# Swapping side chains in a minibinder against FliS

The surface covered by this 94-residue minibinder was a largely helical face of the flagellar protein FliS from Acidithrix, with nonpolar side chains set among polar and charged ones. All structures and effects described here came from a prediction model and may not reflect real binding.

Target sequence: MYSKPNDYVKDAILTASPTQRLLMFLDRLEIDMKRAEMGFNDGNVQSRNDALIHAQEIVLHLRDSLRPDIWDGAIQLASVYGFIYSELVYANIRADRKRFDVANNLILQIITAWRGAAMQIQEEGASIGVA

Starting binder: SLERLRDIAVAALARLLKQLGAFLVAVLAGELSEEAIRKEGERLNKNMKAVPDFFKAHEAGDEIEVLEDTDEYVRVRIKDKSGEVIVVTLLKKD

A model of the two together, with the target as the first chain:
Amino acid sequence: MYSKPNDYVKDAILTASPTQRLLMFLDRLEIDMKRAEMGFNDGNVQSRNDALIHAQEIVLHLRDSLRPDIWDGAIQLASVYGFIYSELVYANIRADRKRFDVANNLILQIITAWRGAAMQIQEEGASIGVA
Amino acid sequence: SLERLRDIAVAALARLLKQLGAFLVAVLAGELSEEAIRKEGERLNKNMKAVPDFFKAHEAGDEIEVLEDTDEYVRVRIKDKSGEVIVVTLLKKD
Repeated sequence: MYSKPNDYVKDAILTASPTQRLLMFLDRLEIDMKRAEMGFNDGNVQSRNDALIHAQEIVLHLRDSLRPDIWDGAIQLASVYGFIYSELVYANIRADRKRFDVANNLILQIITAWRGAAMQIQEEGASIGVA
Repeated sequence: SLERLRDIAVAALARLLKQLGAFLVAVLAGELSEEAIRKEGERLNKNMKAVPDFFKAHEAGDEIEVLEDTDEYVRVRIKDKSGEVIVVTLLKKD
């Protein structure tokens, strides 16, 4: 007897710490952006669309995971995630490489920032109150 | 031009996000006093608002007027369709 692939994914997510879950989302987002970039470069509309749709979902998840009750700067960061989401949407539906490059640059800064913070949390067990 | 202002705004936001990353690491490493944390957190929060406000106005076709354009920043007046006015500062440097 063997379990379905969906069961493996659910089990990994349910047992991951909040920091590990954040790092998993950031890794997937980074992959999505690389795939979308290749889709733009190669003229592969299907690849670009699939990658950007998934990236949009992760960006919204990151925004919705923010805790403004812990850090009031989370309100402004949510607005930044909203802007990135909009850039990804229009990059996709309008095939707009400039909007994609904007979103990609900002996403890479966010990924770098959160990975740095996550490393500190793993060393100290601290909570940062951001997604 | 509006294209130039947009480029300035994107660069400003990218720098702010990098500064946020450095700030979070310093906080978690215990490198900052409570007062420094509060002061820098407030600065980052305030400055991060400016760029989404600019892009919202740009997307909406709001009236945008350059008030000052220096080496350190651009200050713009935004007038929305209802006549409400805000002033936004886009930083060019740290």

The binder met the target with its first two helices. Each trial changed the parent sequence, meaning the best design up to that point. Swaps always refer to the binder, and FliS residues are marked as the target's.

## Along the first helix

Trial 1 was L17→A + F55→L. In the first helix, L17 had rested against target L106, Q109 and I110, while F55 in the second helix had met target F83. The predicted consequence was greatly weakened binding, and the model could not place the binder reliably. Alanine probably left a nonpolar patch uncovered, although the trial did not separate the two swaps.

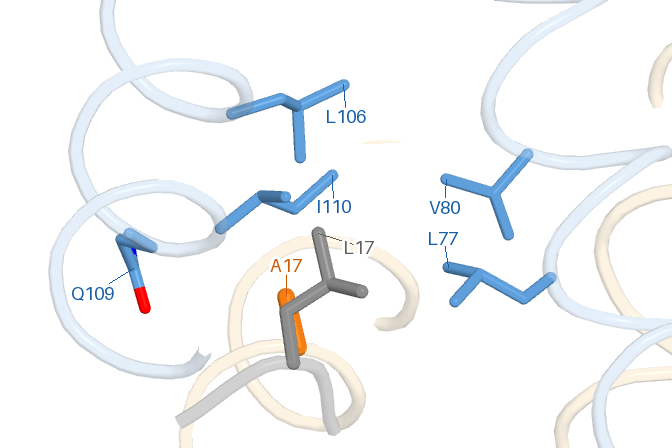
L17→A beside target L77, V80, L106, Q109 and I110, with the old side chain in gray, the new one in orange and target residues in blue. Each close-up shows one of several predicted models, with close polar atoms joined by dashes; the text counts only contacts that most of the models share.

Trial 2 tried L13→K + L28→I. L13 had touched target V80 and L106, and L28, farther along the helix, had touched target A117, Q120 and I121. Together the swaps made the modelled binder far less sticky, with no dependable placement. Lysine was the likelier culprit, since burying a charge between nonpolar side chains is costly.

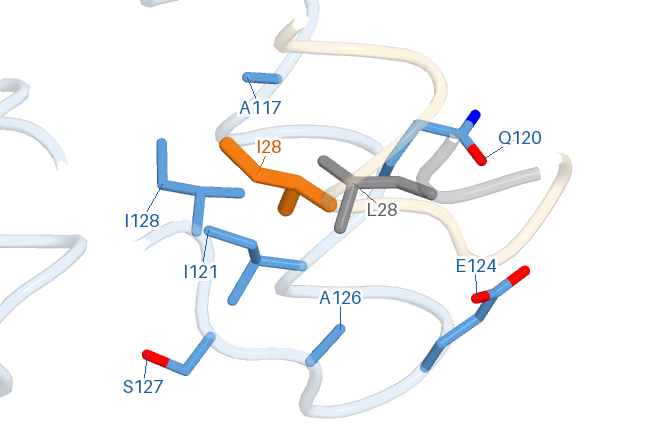
L28→I, laid onto the earlier design's pose, near target A117, Q120, I121 and E124.

Trial 3 combined D7→R + L28→E. D7 had no consistent partner, while L28 covered the patch around target A117 and I121. Given these swaps, the model expected sharply diminished binding and settled on no clear arrangement. Glutamate may have suited that nonpolar patch poorly, and the charge reversal at position 7 may have added to the cost.

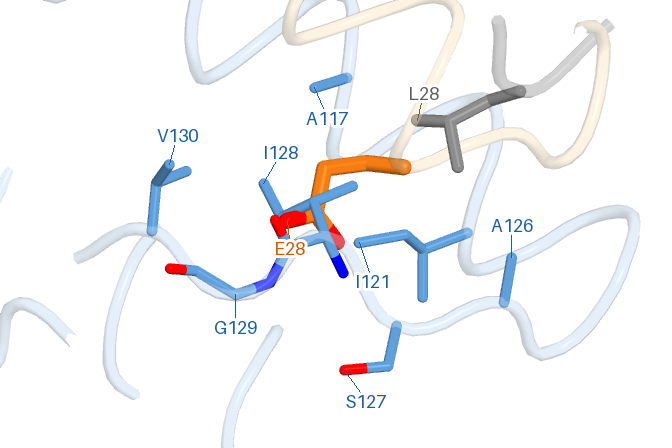
L28→E, laid onto the earlier design's pose, near target A117, I121 and I128.

Trial 4 made the single swap A29→Y, where alanine had only grazed target Q120 and E124. Predicted binding worsened, and the binder's position became uncertain. A large ring may have been hard to accommodate at this edge, but no reliable contacts were available to check that.

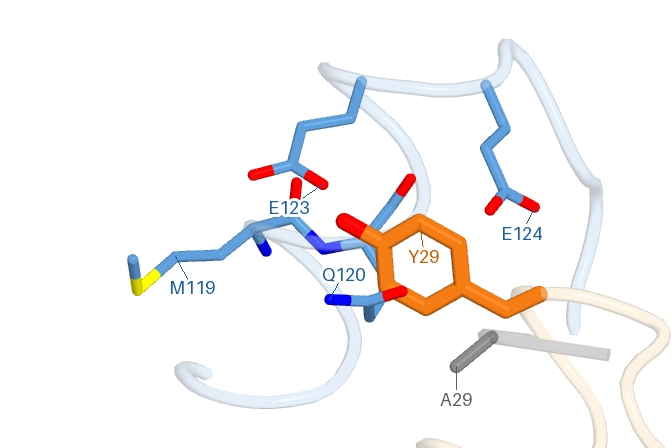
A29→Y, laid onto the earlier design's pose, near target M119, Q120, E123 and E124.

## Facing target Q76, V80 and F83

Trial 5 paired K49→V + F55→L in the second helix, where K49 had lain against target Q76 and F55 against target F83. The expected consequence was weakened binding, without a trustworthy pose. Valine is short and favors helices less than lysine does, so it may have lost the reach to target Q76 or unsettled the helix.

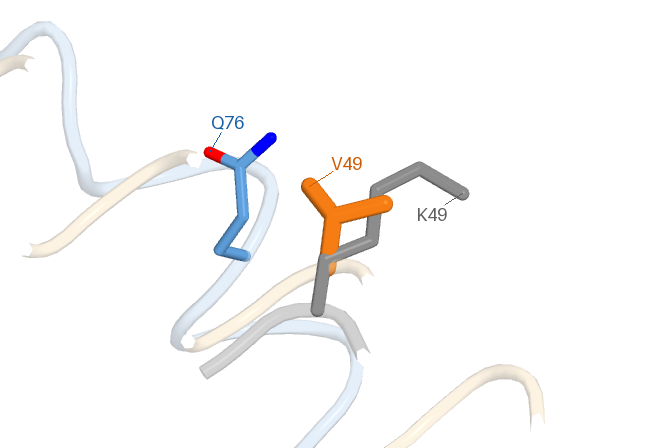
K49→V next to target Q76.

Trial 6 was L13→I + A29→G. L13 had sat against target V80 and L106, and A29 had brushed target Q120 and E124. The pair left the binder much less sticky in the prediction, and its placement was unresolved. Isoleucine keeps leucine's greasiness but branches closer to the backbone, while glycine tends to loosen helices. Either could have been responsible.

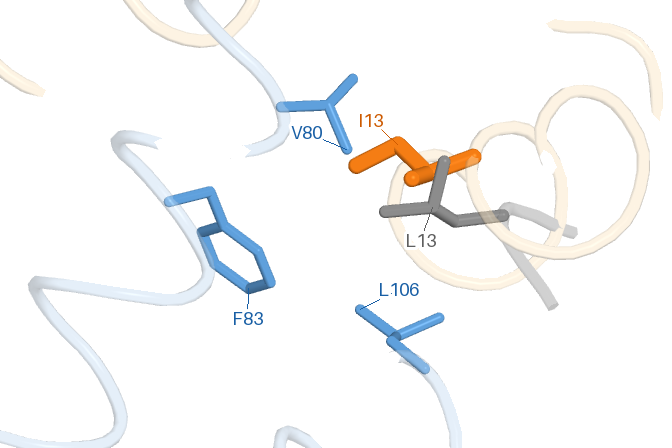
L13→I among target V80, F83 and L106.

Trial 7 tested V10→A + F55→Y, at positions that had touched target V102 and F83 respectively. The model expected greatly diminished binding and offered no convincing complex. Alanine may have left a gap beside target V102, or tyrosine's hydroxyl may have lacked room or a partner.

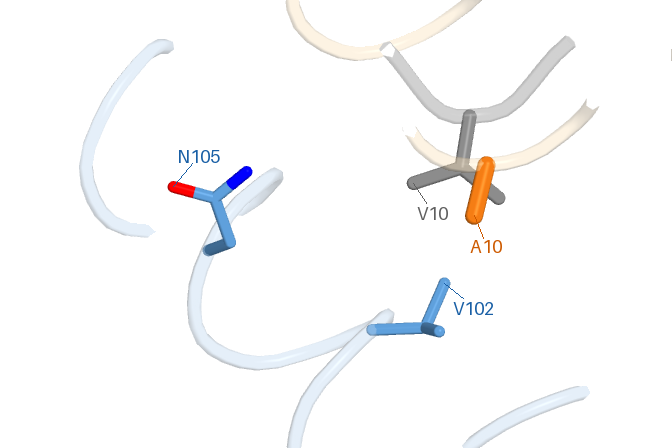
V10→A near target V102 and N105.

Trial 8 brought V27→A + F55→L. V27, in the first helix, had made no lasting contact with the target, and F55 had leaned on target F83. Predicted binding improved greatly, and this became the parent sequence. L55 still met target F83, A27 stayed clear of the target, and binder N45 gained a hydrogen bond to target D72.

Leucine may have fitted better, or alanine may have helped the helices settle, but neither swap was tested alone. Since F55→L also appeared in trials 1 and 5, those losses more likely came from L17→A and K49→V.

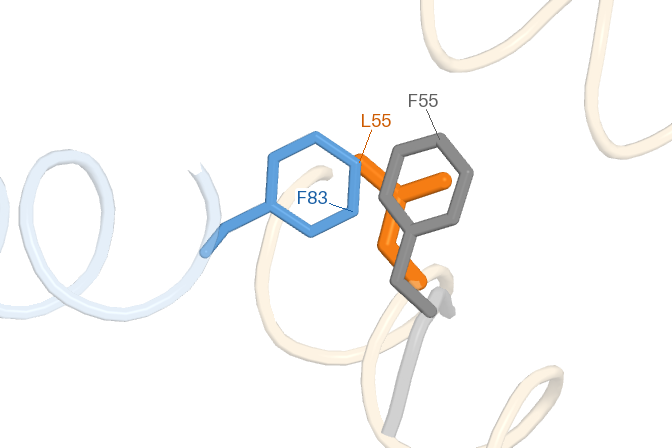
F55→L against target F83.

## The margins and the supporting fold

Trial 9 introduced I37→V + G41→Q, both in the second helix and neither at a position with a regular target contact. The predicted consequence was strengthened binding, so both swaps joined the parent sequence. Q41 lightly touched target W71 and D72, V37 had no partner, and the hydrogen bond from binder N45 to target D72 disappeared. The contacts did not explain the gain, though replacing glycine might have steadied the helix.

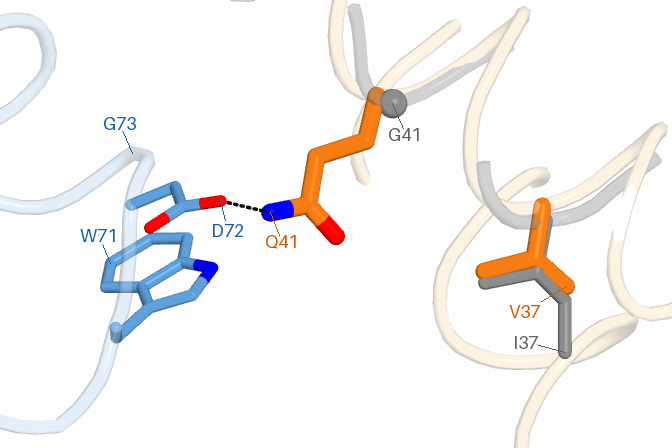
G41→Q and I37→V, with target W71, D72 and G73.

Trial 10 was D7→R + V10→S. In the current parent sequence, D7 formed a salt bridge with target K98, and V10 touched target F83 and V102. These swaps rendered the modelled binder far less sticky and left its location in doubt. Arginine would have replaced an attraction with a repulsion, and serine would have put a small polar group against a nonpolar surface. Both echoed earlier losses, though neither was isolated.

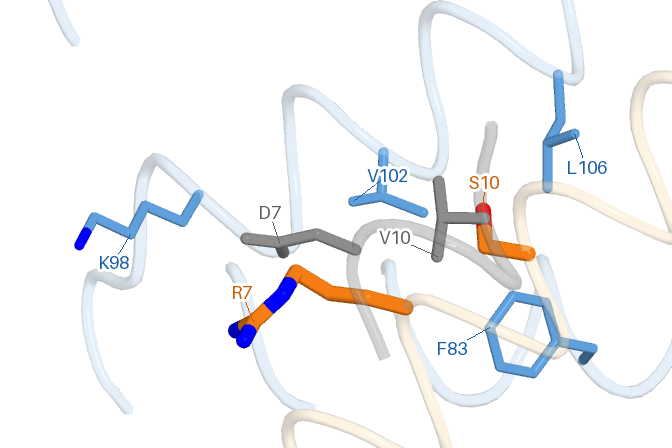
V10→S and D7→R near target F83, K98, V102 and L106.

Trial 11 changed only T89→I, in the binder's third strand, where threonine had no persistent target contact. The model expected essentially unaltered binding, and the parent sequence stayed. Isoleucine found no partner either, and both residues suit strands, which probably explained the indifference.

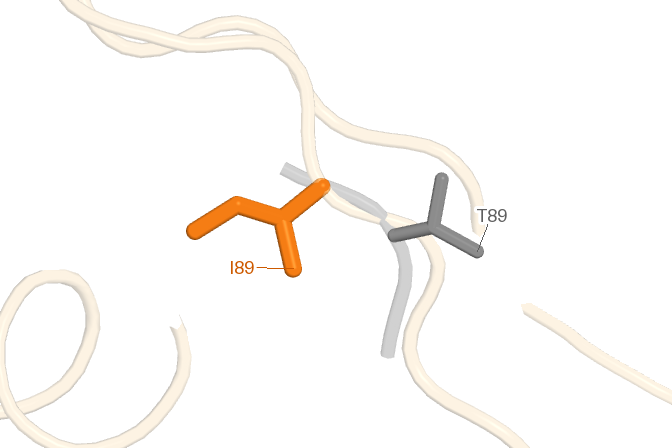
T89→I, with the old binder laid onto the new pose and no target residue close enough to draw.

## Around target D72 and A117

Trial 12 combined L24→D + N45→L. L24, in the first helix, had rested on target A117, while N45, in the second, had skimmed target D72, G73 and Q76. Predicted binding worsened severely, and no credible pose emerged. Aspartate on the nonpolar face of the helix was the stronger suspect, although leucine may also have been awkward in the polar surroundings of position 45.

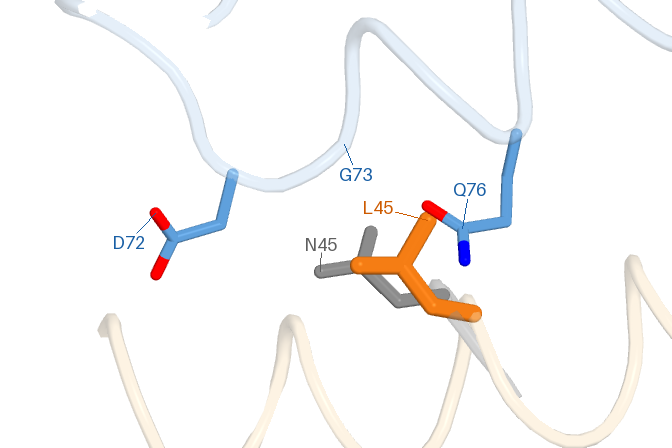
N45→L near target D72, G73 and Q76.

Trial 13 tried L13→K + N45→D, replacing the leucine against target V80 and L106 and the asparagine at the fringe of target D72, G73 and Q76. The expected consequence was a large loss of binding, with the binder again hard to place. The shared swap with trial 2 pointed toward the lysine, though aspartate might also have been repelled by target D72.

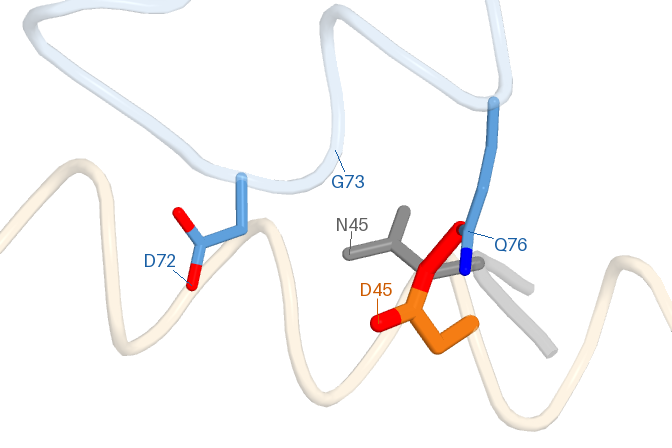
N45→D near target D72, G73 and Q76.

Trial 14 was V25→Y, at a first-helix position that had touched target G116. It left the modelled binder about as sticky as before and was not kept. Tyrosine retained that contact and both touched and hydrogen-bonded to target Q120, but binder L24 lost contact with target A117. The gain and loss may have cancelled out.

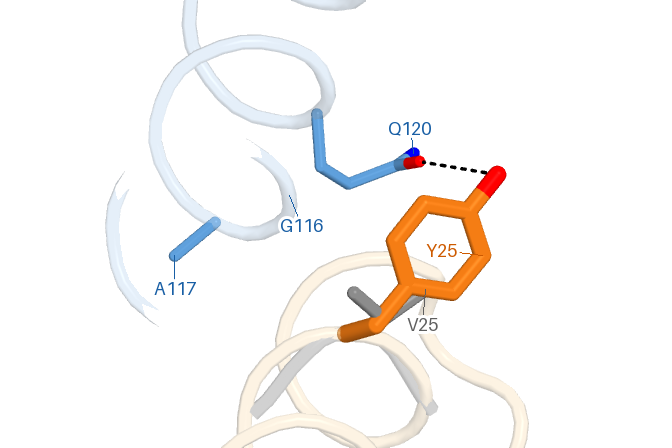
V25→Y beside target G116, A117 and Q120.

## The patch at target S79 and its flanks

Trial 15 made the swap P52→M in the second helix, where proline had touched target S79. The model expected improved binding, and methionine was carried into the parent sequence. M52 reached target S79, V80 and F83, and binder K56 gained a hydrogen bond to target S79. Binder M48 lost contact with target L77, and the salt bridge between binder E59 and target R99 went too. The long, flexible side chain probably filled the patch better, and removing proline may have regularized the helix.

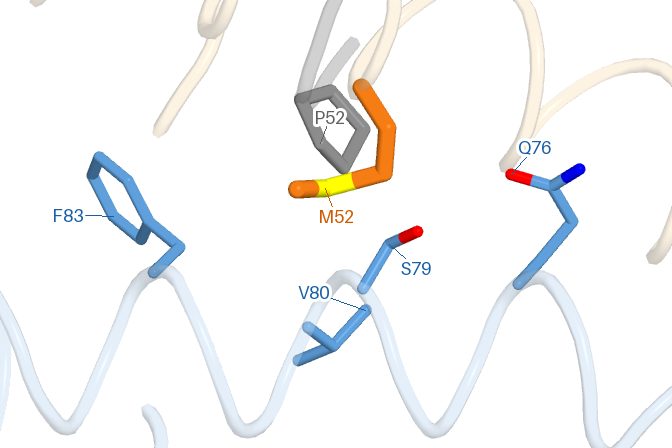
P52→M beside target Q76, S79, V80 and F83.

Trial 16 tested M52→F + L55→V. M52 had spanned target S79, V80 and F83, and L55 had also met target F83. Predicted binding worsened, so the parent sequence stood. Both new residues kept those partners, and binder N45 settled against target Q76. However, binder L13 lost target V80, binder K49 lost target Q76, and binder K56 lost its hydrogen bond to target S79. A rigid ring, a shorter neighbor or both may have shifted the helices out of their closest fit.

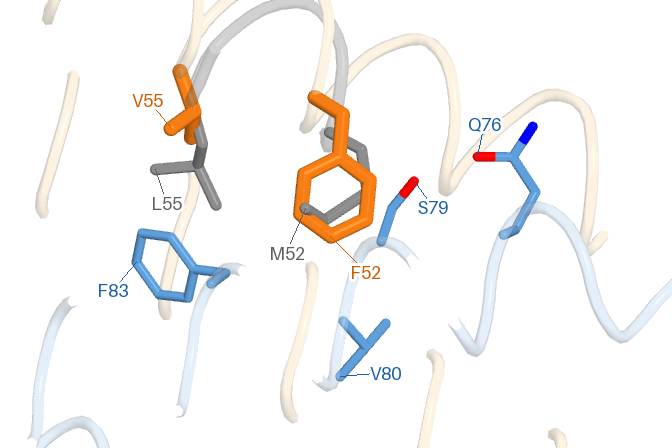
M52→F and L55→V beside target Q76, S79, V80 and F83.

Trial 17 paired A14→L + K49→N. A14, in the first helix, had just reached target N105, L106 and Q109, and K49 had lain against target Q76. The predicted consequence was preserved binding, and neither swap was kept. L14 pressed against target N105 and L106, while N49 held on to target Q76 and added a hydrogen bond to it.

Elsewhere, binder K18 and N45 gained contact with target Q109 and Q76 respectively, and binder Q41 hydrogen-bonded to target W71. Binder V10, L17 and L24 lost target F83, V80 and W114 respectively, so the new contacts seemed to come at the expense of existing nonpolar ones.

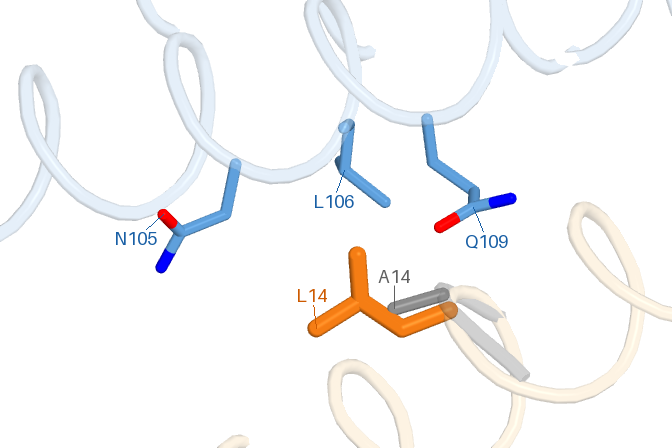
A14→L near target N105, L106 and Q109.

Trial 18 was L28→V + N45→E. L28 had covered target A117, Q120 and I121, and N45 had been loosely near target D72, G73 and Q76. The pair made the modelled binder no more or less sticky and was not adopted. V28 kept target Q120 and I121 but lost target A117, E45 touched target D72 despite their like charges, and binder L20 gained target L77. This tolerance suggested that L13→K, more than its companion swaps at 28 and 45, had driven the losses in trials 2 and 13.

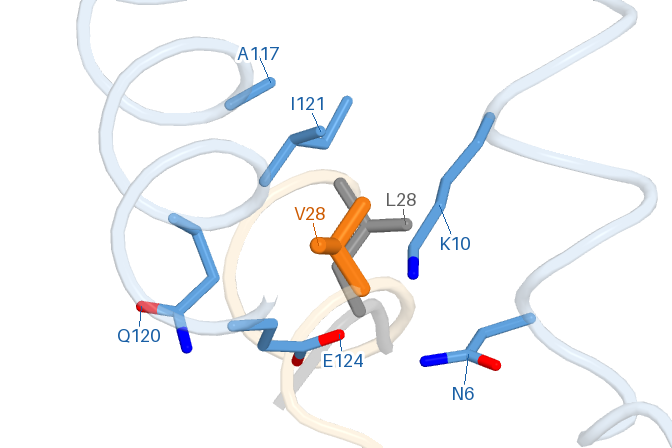
L28→V near target A117, Q120, I121 and E124.

## The whole interface

The best design came from trial 15 and carried V27→A + I37→V + G41→Q + P52→M + F55→L. Its predicted binding was far better than the starting binder's, and its interface was modelled with confidence.

Final binder: SLERLRDIAVAALARLLKQLGAFLVAALAGELSEEAVRKEQERLNKNMKAVMDFLKAHEAGDEIEVLEDTDEYVRVRIKDKSGEVIVVTLLKKD

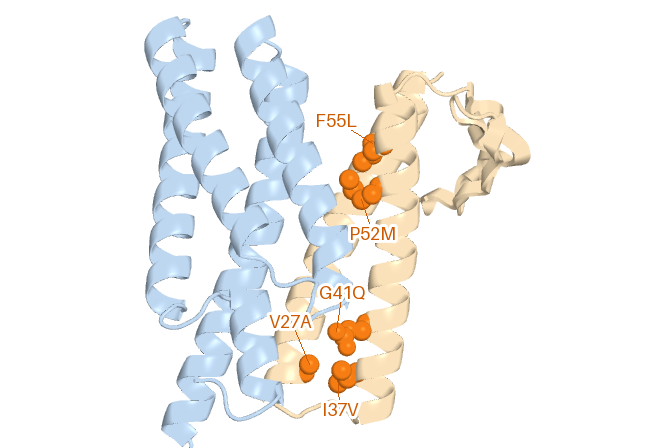
The whole final complex, with the target in pale blue, the binder in pale orange and the side chains that differ from the start as orange spheres.

The predictions favored a nonpolar stripe along the binder's first helix: V10 against target F83 and V102, L13 and L17 against target V80 and L106, L24 against target I13, W114 and A117, and L28 against target I121. Valine was tolerated at 28. Designs that shrank binder positions 10 or 17, or put a charge at 13, 24 or 28, all fared much worse, though each carried a second swap.

On the second helix, the predictions favored flexible methionine at 52 and leucine at 55 over the patch formed by target S79, V80 and F83. Binder position 49 seemed to suit lysine or asparagine beside target Q76. At the rim, binder E3 and D7 paired with target K98, binder R6 with target E87, and binder K56 with target S79. The changes to avoid, on this computed evidence, were polar or charged groups in the nonpolar stripe, a positive charge at 7, tyrosine at 29, and phenylalanine at 52 combined with valine at 55.